Researcher: What are the sequences?

Modeller: The target, flagellar protein FliJ from Ammoniphilus: MTFIFPLQKVLDVKEKEKQQAQQELGFSLKKQLDIEENMNALAQRRASLESRMLQVNQGFRACELLDQQRYLTFLDEKMDRLQNNLRQTVKEVEIKQTVLSEKSVDEKVWQNWKQELRERHQQAVRKQEQDELDEIATIRFFREQRVW

The starting antibody Fv: VH: DVQLQESGPSLVKPSQTLSLTCSVTGDSITIGLWSWIRKFPGNRLEYMGYVYDEDYPSYNPSLKSRISITRDTSKNQYYLDLNSVTTEDTATYYCANLELSYWGQGTLVTVSA VL: DIVLTQSPATLSVTPGNSVSLSCRASQSIDNLLHWYQQKSHESPRLLIKYASKRLSGIPSRFSGSGSGTDFTLSINSVETEDFGMYFCQQLYRLIQTFGGGTKLEIK

Backbone model:
């Protein structure tokens, strides 16, 4: 006998809702990773420039120092923009994590109920098999005691 | 919005069958768990059972073969039948979809000679 | 059957004070527990899903915690509208069960 879960359509909806929440979280996490990579690249570029500026030589002209300071200011401004974007994206990730957590528990409830009905079905099949074996033994007992 | 409304007699004599109807509006009863719950004097709640199709009703073992929960999808209604009632079955009866947290307003049923 | 034991049965409190209500399950039910409020002559109202998720429209003074067998509903700074019955409910099994309730009353 094949087990059929009568509320499978509801479980399918819960599974789809969880999958959609997983996908939305994945998009937000990718966005966060991209911002973090850009920030790391920018921080390395700034550190490299600072290292060169600390090697003070008598050969530096005033126009070169001004250009380097302008470039540092540009990098700092870009870093500030990325930091703001990161804060917003982290909040988005937290919201998506909460939604995924809720949809995951929703699905878990329906999976637990499906499993409980499957176990009831398996017990019913085993009981039917045992009742058939007991019936066979009863038939043999009465046949052995009958006079033809 | 989903609304549930109980209807049926408020007084039933011992040994008779208590029959209640739940009318559902704003959602279809063909999906989900549609339940009967009762509240005894003394504020104890008892989950009585649910229906979703005729092959797999599920009932509280304490009610055993006394309970039947059925549905009519064309009327968007489901029903409670509780056989052989006694004064201990006096309670406020609610229909509910516990998954979505929707409850009817409840109907008091008194079992008295 | 999963038995839910609520304590205390009755809790008298002066408005403004904080309280905690306990629900203990006879076996682990993970976080599959709901909390309901029922005021006189009203239907039960779902407050907290899955042990800790407060529903939209429920005041922030309500919070839930716990998992496994021990669960707590906390009400921070009780208001006069909070008096009534509180029930826990498990969804771990298909036949759901309720706790015996805690009556929250004015001291």

Researcher: Where is the site?

Modeller: It covers a helical stretch from Ser101 to Arg120, plus Pro6, Leu7, Lys9 and Val10 near the target's N-terminus. Antibody residues carry HC or LC, for heavy or light chain, and are numbered sequentially along each; unlabelled residues are the target's. All structures and binding outcomes here are predictions, with no measured affinities behind them. The reference is the best design so far, initially the starting Fv.

Researcher: What do HC I31W in CDR-H1 and LC Q96Y in CDR-L3 do?

Modeller: The variant ranks lower. In the reference, HC Ile31 rests on Val10 and LC Gln96 grazes Trp113. Larger rings may crowd these spots, but the variant has no reliable pose to confirm that.

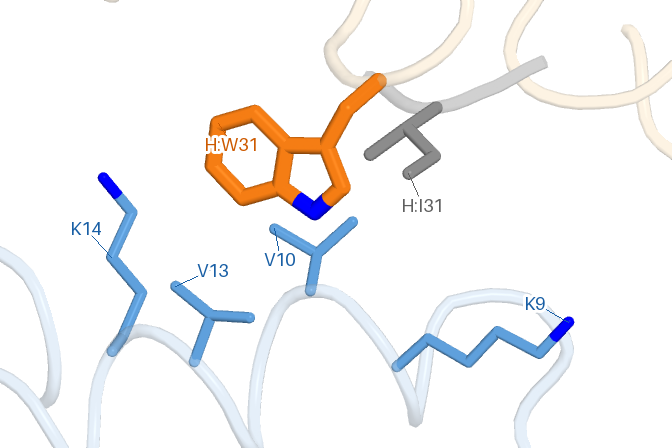
HC I31W near Lys9, Val10, Val13 and Lys14, with the old side chain gray, the new orange and target residues blue. Each close-up shows one of several predicted models, with close polar atoms joined by dashes; the text counts only contacts that most of the models share.

Researcher: And HC S58E in CDR-H2 with LC L91N in CDR-L3?

Modeller: The modelled interface improves, making this the reference. HC Ser58 hardly reached Arg120, whereas the longer, negative glutamate forms a salt bridge with it. LC Asn91 preserves leucine's packing and backbone hydrogen bond with Trp113 and adds Val109, which LC Tyr50 releases. Either replacement could account for the gain.

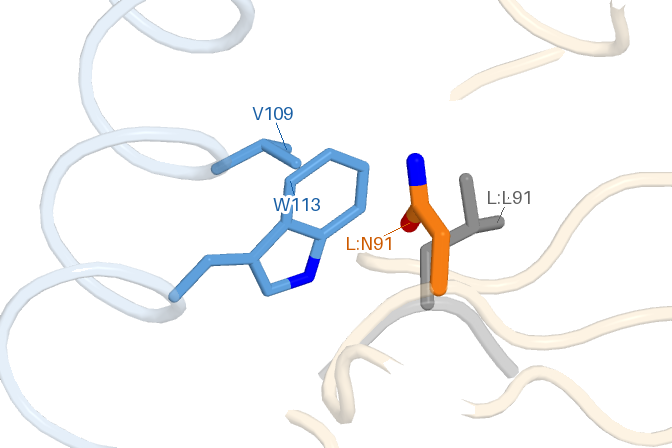
LC L91N beside Val109 and Trp113.

Researcher: How about HC L33Y in CDR-H1 and HC E99Y in CDR-H3?

Modeller: They are expected to hurt. HC Tyr33 keeps leucine's contacts with Leu7 and Trp110 but exchanges Trp113 for Val10. HC Tyr99 hydrogen-bonds to Trp110, giving up glutamate's packing on Trp113. Packing on Pro6, Glu102 and Asp106 also slips elsewhere, suggesting that the added bulk shifts the antibody.

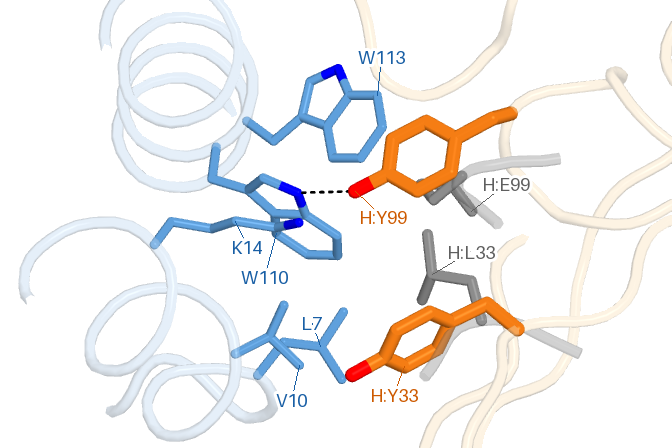
HC L33Y and E99Y with Leu7, Val10, Lys14, Trp110 and Trp113.

Researcher: What about LC L32V in CDR-L1, with LC L94F and Q96A in CDR-L3?

Modeller: This ranks far lower, with no dependable pose. LC Leu32 had covered Val109, LC Leu94 lay against Trp113 and Leu117, and LC Gln96 skimmed Trp113. Valine may fall short or phenylalanine may fit poorly, but the causes cannot be separated.

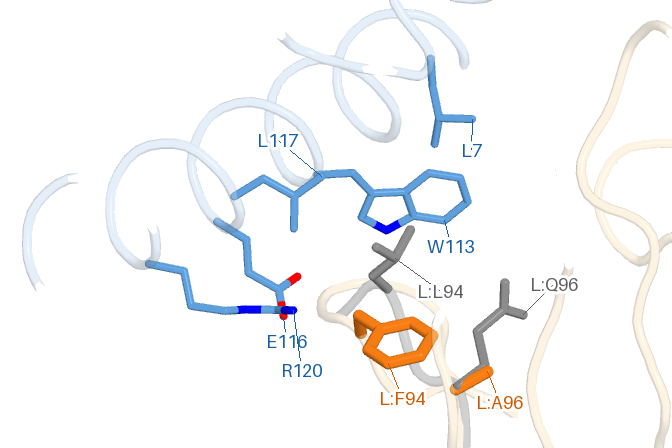
LC L94F and Q96A overlaid on the reference pose, with Leu7, Trp113, Glu116, Leu117 and Arg120.

Researcher: Suppose CDR-H2 takes HC E54V and E58S, alongside LC L94A?

Modeller: That is predicted to diminish binding. Returning to HC Ser58 removes the Arg120 salt bridge. LC Ala94 retains Trp113 and its backbone hydrogen bond to Glu116, but no longer reaches Leu117. Both losses plausibly matter, while HC position 54 makes no lasting contact either way.

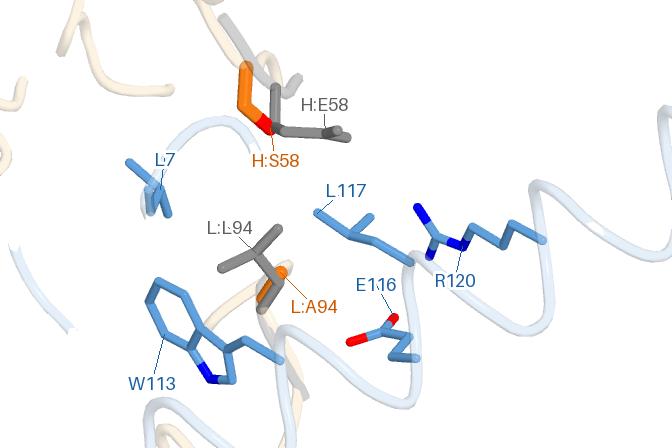
LC L94A and HC E58S with Leu7, Trp113, Glu116, Leu117 and Arg120.

Researcher: What happens with LC L32M and, in CDR-L3, LC Y92F?

Modeller: The ranking is essentially unchanged, so the reference stays. LC Met32 covers Val109 as leucine did and also reaches Lys108. LC Phe92, like tyrosine, only brushes Asn112 and Trp113, so the hydroxyl seems dispensable.

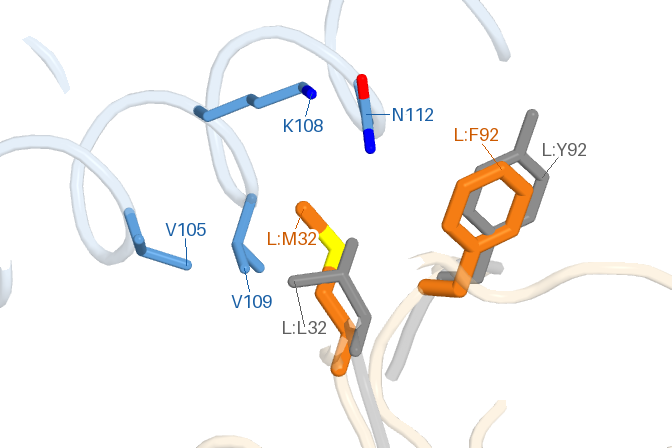
LC L32M and Y92F near Val105, Lys108, Val109 and Asn112.

Researcher: And HC Y50Q and Y56S, both in CDR-H2, with LC L32S?

Modeller: The modelled interface deteriorates. HC Gln50 loses tyrosine's faint contact with Leu7, HC Ser56 leaves Pro6, and LC Ser32 scarcely meets Val109. These smaller, polar side chains probably cover the hydrophobic surfaces less well.

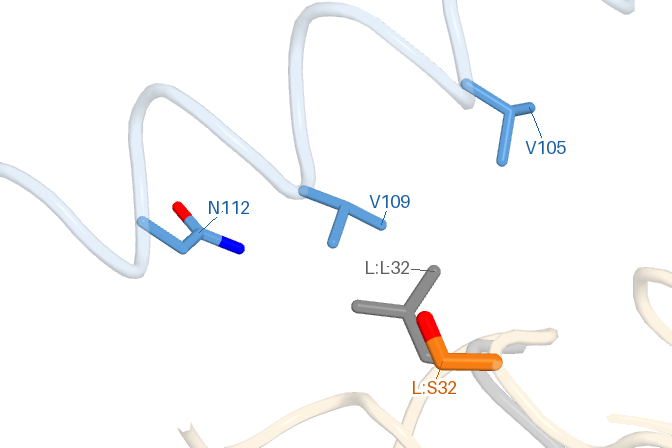
LC L32S near Val105, Val109 and Asn112.

Researcher: What comes of HC E99M, LC K53M in CDR-L2, and LC L94I?

Modeller: Together they are predicted to boost binding, and all enter the reference. HC Met99 packs against Trp110 as well as Trp113, plausibly suiting these rings better than a charged glutamate. LC Met53 lies against Ser101 and Glu102; lysine's salt bridge to Glu102 goes, but framework residue LC Lys49 supplies another. LC Ile94 keeps leucine's contacts and adds packing on Glu116. Their separate contributions are unknown.

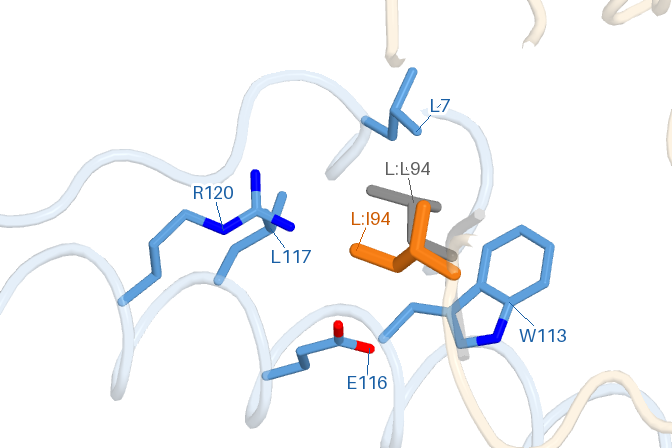
LC L94I with Leu7, Trp113, Glu116, Leu117 and Arg120.

Researcher: How do LC Y92W and Q96N fare?

Modeller: They rank about level and are not kept. LC Trp92 settles against Asn112, which tyrosine only grazed, while the shorter LC Asn96 drops a marginal contact with Trp113. Both positions seem peripheral.

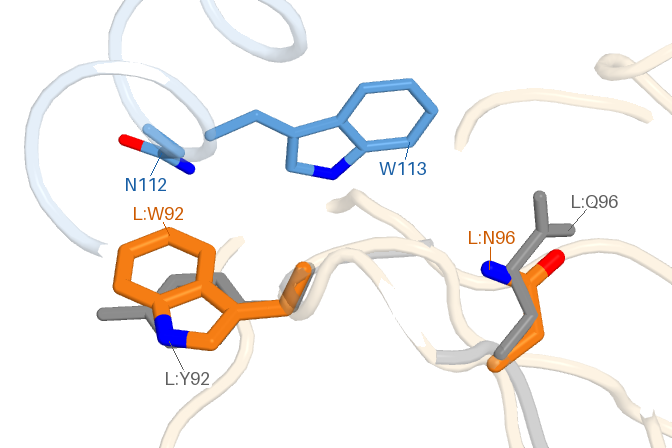
LC Y92W and Q96N beside Asn112 and Trp113.

Researcher: What about HC L33D, HC Y50A and LC M53A?

Modeller: They are expected to hurt badly, and no pose can be trusted. In the reference, HC Leu33 meets Leu7 and Trp110, HC Tyr50 now packs against Leu7, and LC Met53 covers Ser101 and Glu102. Burying aspartate among hydrophobic residues is probably costly, and the alanines may leave gaps.

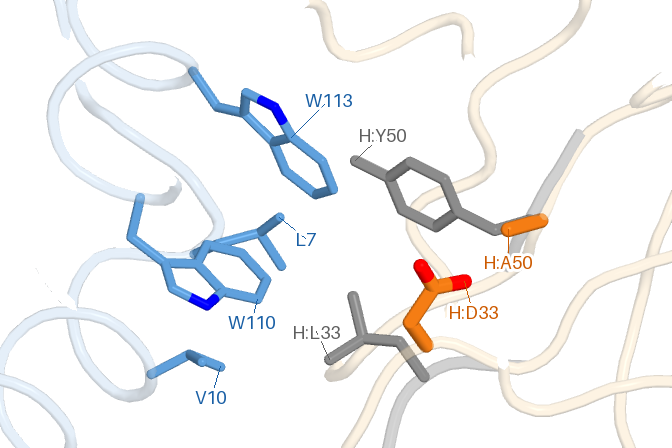
HC L33D and Y50A superimposed on the reference pose, with Leu7, Val10, Trp110 and Trp113.

Researcher: And HC L98G in CDR-H3 with LC Y50I in CDR-L2?

Modeller: This variant ranks lower. HC Leu98 lay against Trp110 and Trp113, whereas glycine, lacking a side chain, hardly meets even Trp113. LC Tyr50 spanned Val105, Asp106 and Val109 and hydrogen-bonded to Asp106; isoleucine retains only Val105. LC Lys49 moves its salt bridge from Glu102 to Asp106, apparently without making up the loss.

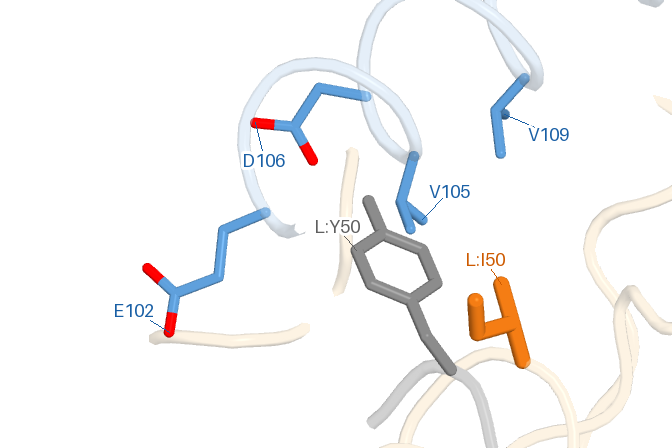
LC Y50I with Glu102, Val105, Asp106 and Val109.

Researcher: What do LC D30K in CDR-L1 and LC R93Y and I94D in CDR-L3 do?

Modeller: Predicted binding diminishes sharply, leaving no credible pose. LC Asp30 sat near Lys108, which lysine could repel. LC Arg93 packed against Glu116 and made a backbone hydrogen bond to Trp113; tyrosine removes its positive charge. Aspartate would put a negative charge where LC Ile94 met Trp113, Glu116 and Leu117. Any of these could be responsible.

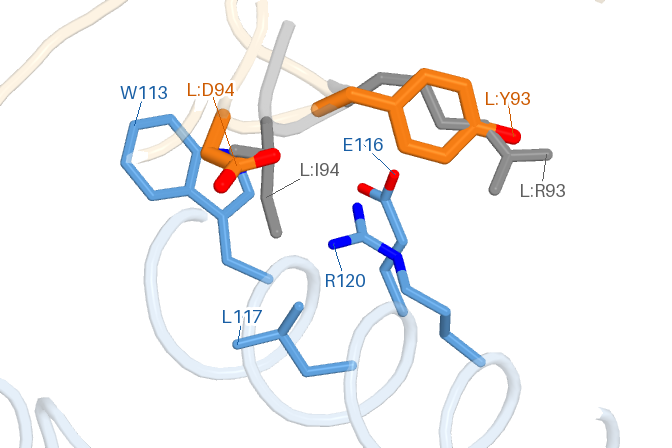
LC I94D and R93Y overlaid on the reference pose, with Trp113, Glu116, Leu117 and Arg120.

Researcher: How about HC Y50W and Y56T?

Modeller: The ranking holds about steady, and the reference stands. HC Trp50 takes over tyrosine's contact with Leu7, and HC Thr56 still meets Pro6. Threonine's methyl group may provide coverage that serine lacked.

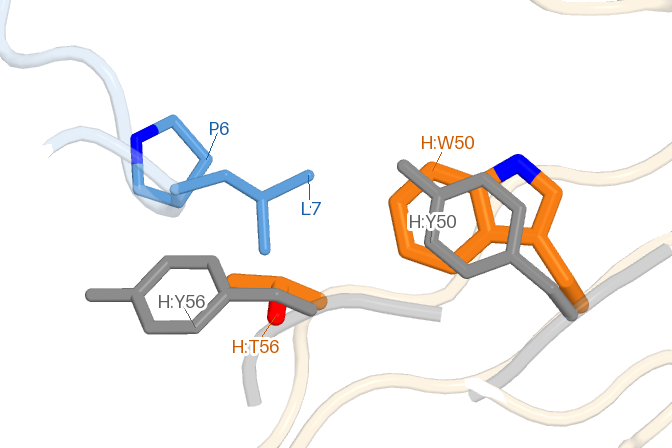
HC Y56T and Y50W beside Pro6 and Leu7.

Researcher: What follows from HC L33P and L98M?

Modeller: The pair is expected to help and becomes the reference. HC Pro33 keeps leucine's partners, Leu7 and Trp110, and HC Met98 likewise keeps Trp110 and Trp113. LC Asn91 regains packing on Trp113. Compact proline and flexible methionine may fit more snugly, but such similar contacts explain little.

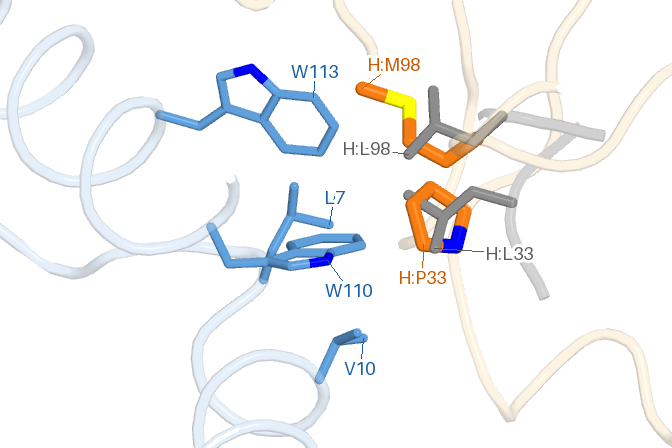
HC L33P and L98M with Leu7, Val10, Trp110 and Trp113.

Researcher: And HC Y50L, HC Y56R and LC M53L?

Modeller: The modelled interface deteriorates. HC Leu50 contacts Trp113 instead of Leu7, HC Arg56 stays on Pro6, and LC Leu53 keeps Glu102 but loses Ser101. HC Met99 also parts from both tryptophans, so the cost may be indirect.

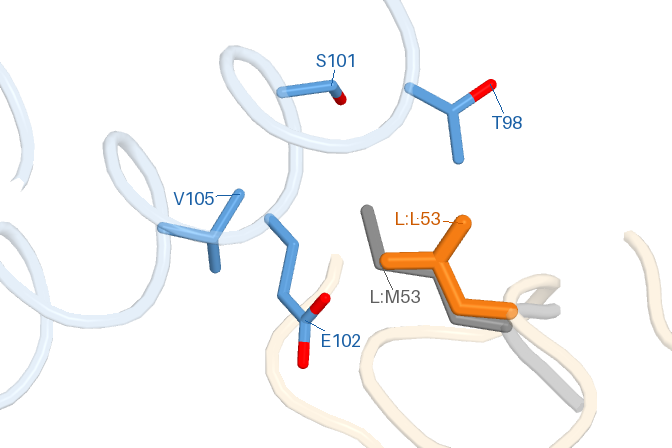
LC M53L near Thr98, Ser101, Glu102 and Val105.

Researcher: What about HC P33W with LC Y50W?

Modeller: They rank much lower. HC Trp33 keeps Leu7 and reaches Phe5, Trp113 and Leu117, but abandons Trp110. LC Trp50 keeps Val105 and Asp106 and gains Glu102, yet loses Val109 and the Asp106 hydrogen bond. HC Tyr50 and Tyr52 also lose packing, suggesting that the large rings displace their neighbours.

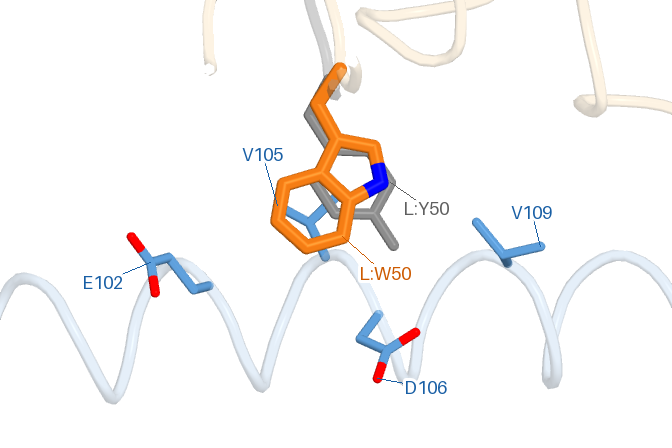
LC Y50W with Glu102, Val105, Asp106 and Val109.

Researcher: Which design is best overall?

Modeller: The one carrying HC L33P, S58E, L98M and E99M with LC K53M, L91N and L94I. It ranks far higher than the start, and its predicted interface is moderately confident.

Its sequence: VH: DVQLQESGPSLVKPSQTLSLTCSVTGDSITIGPWSWIRKFPGNRLEYMGYVYDEDYPEYNPSLKSRISITRDTSKNQYYLDLNSVTTEDTATYYCANMMLSYWGQGTLVTVSA VL: DIVLTQSPATLSVTPGNSVSLSCRASQSIDNLLHWYQQKSHESPRLLIKYASMRLSGIPSRFSGSGSGTDFTLSINSVETEDFGMYFCQQNYRIIQTFGGGTKLEIK

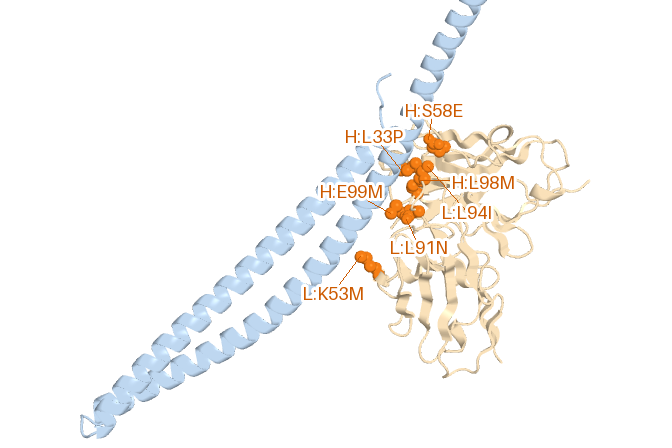
The whole final complex, with the target pale blue, the binder pale orange and side chains differing from the start as orange spheres.

Researcher: What does this target want from a binder?

Modeller: The predictions favor close hydrophobic packing around Leu7, Trp110, Trp113 and Leu117: compact proline at HC 33, methionines at HC 98 and 99, and isoleucine at LC 94. Aromatic rings at HC 50 and 52 cover Leu7. Along the helix, they favor leucine or methionine at LC 32 against Val109, and LC Tyr50 for both packing and its hydrogen bond to Asp106. CDR-L3 adds backbone hydrogen bonds to Trp113 and Glu116. Around the edges, complementary charges pair HC Glu58 with Arg120, LC Asp30 with Lys108 and LC Lys49 with Glu102.

Since the replacements come in groups, individual preferences remain inferences. Still, the predictions argue against large rings at HC 33, aspartate at HC 33 or LC 94, and trimming the side chains that cover the target's hydrophobic surface.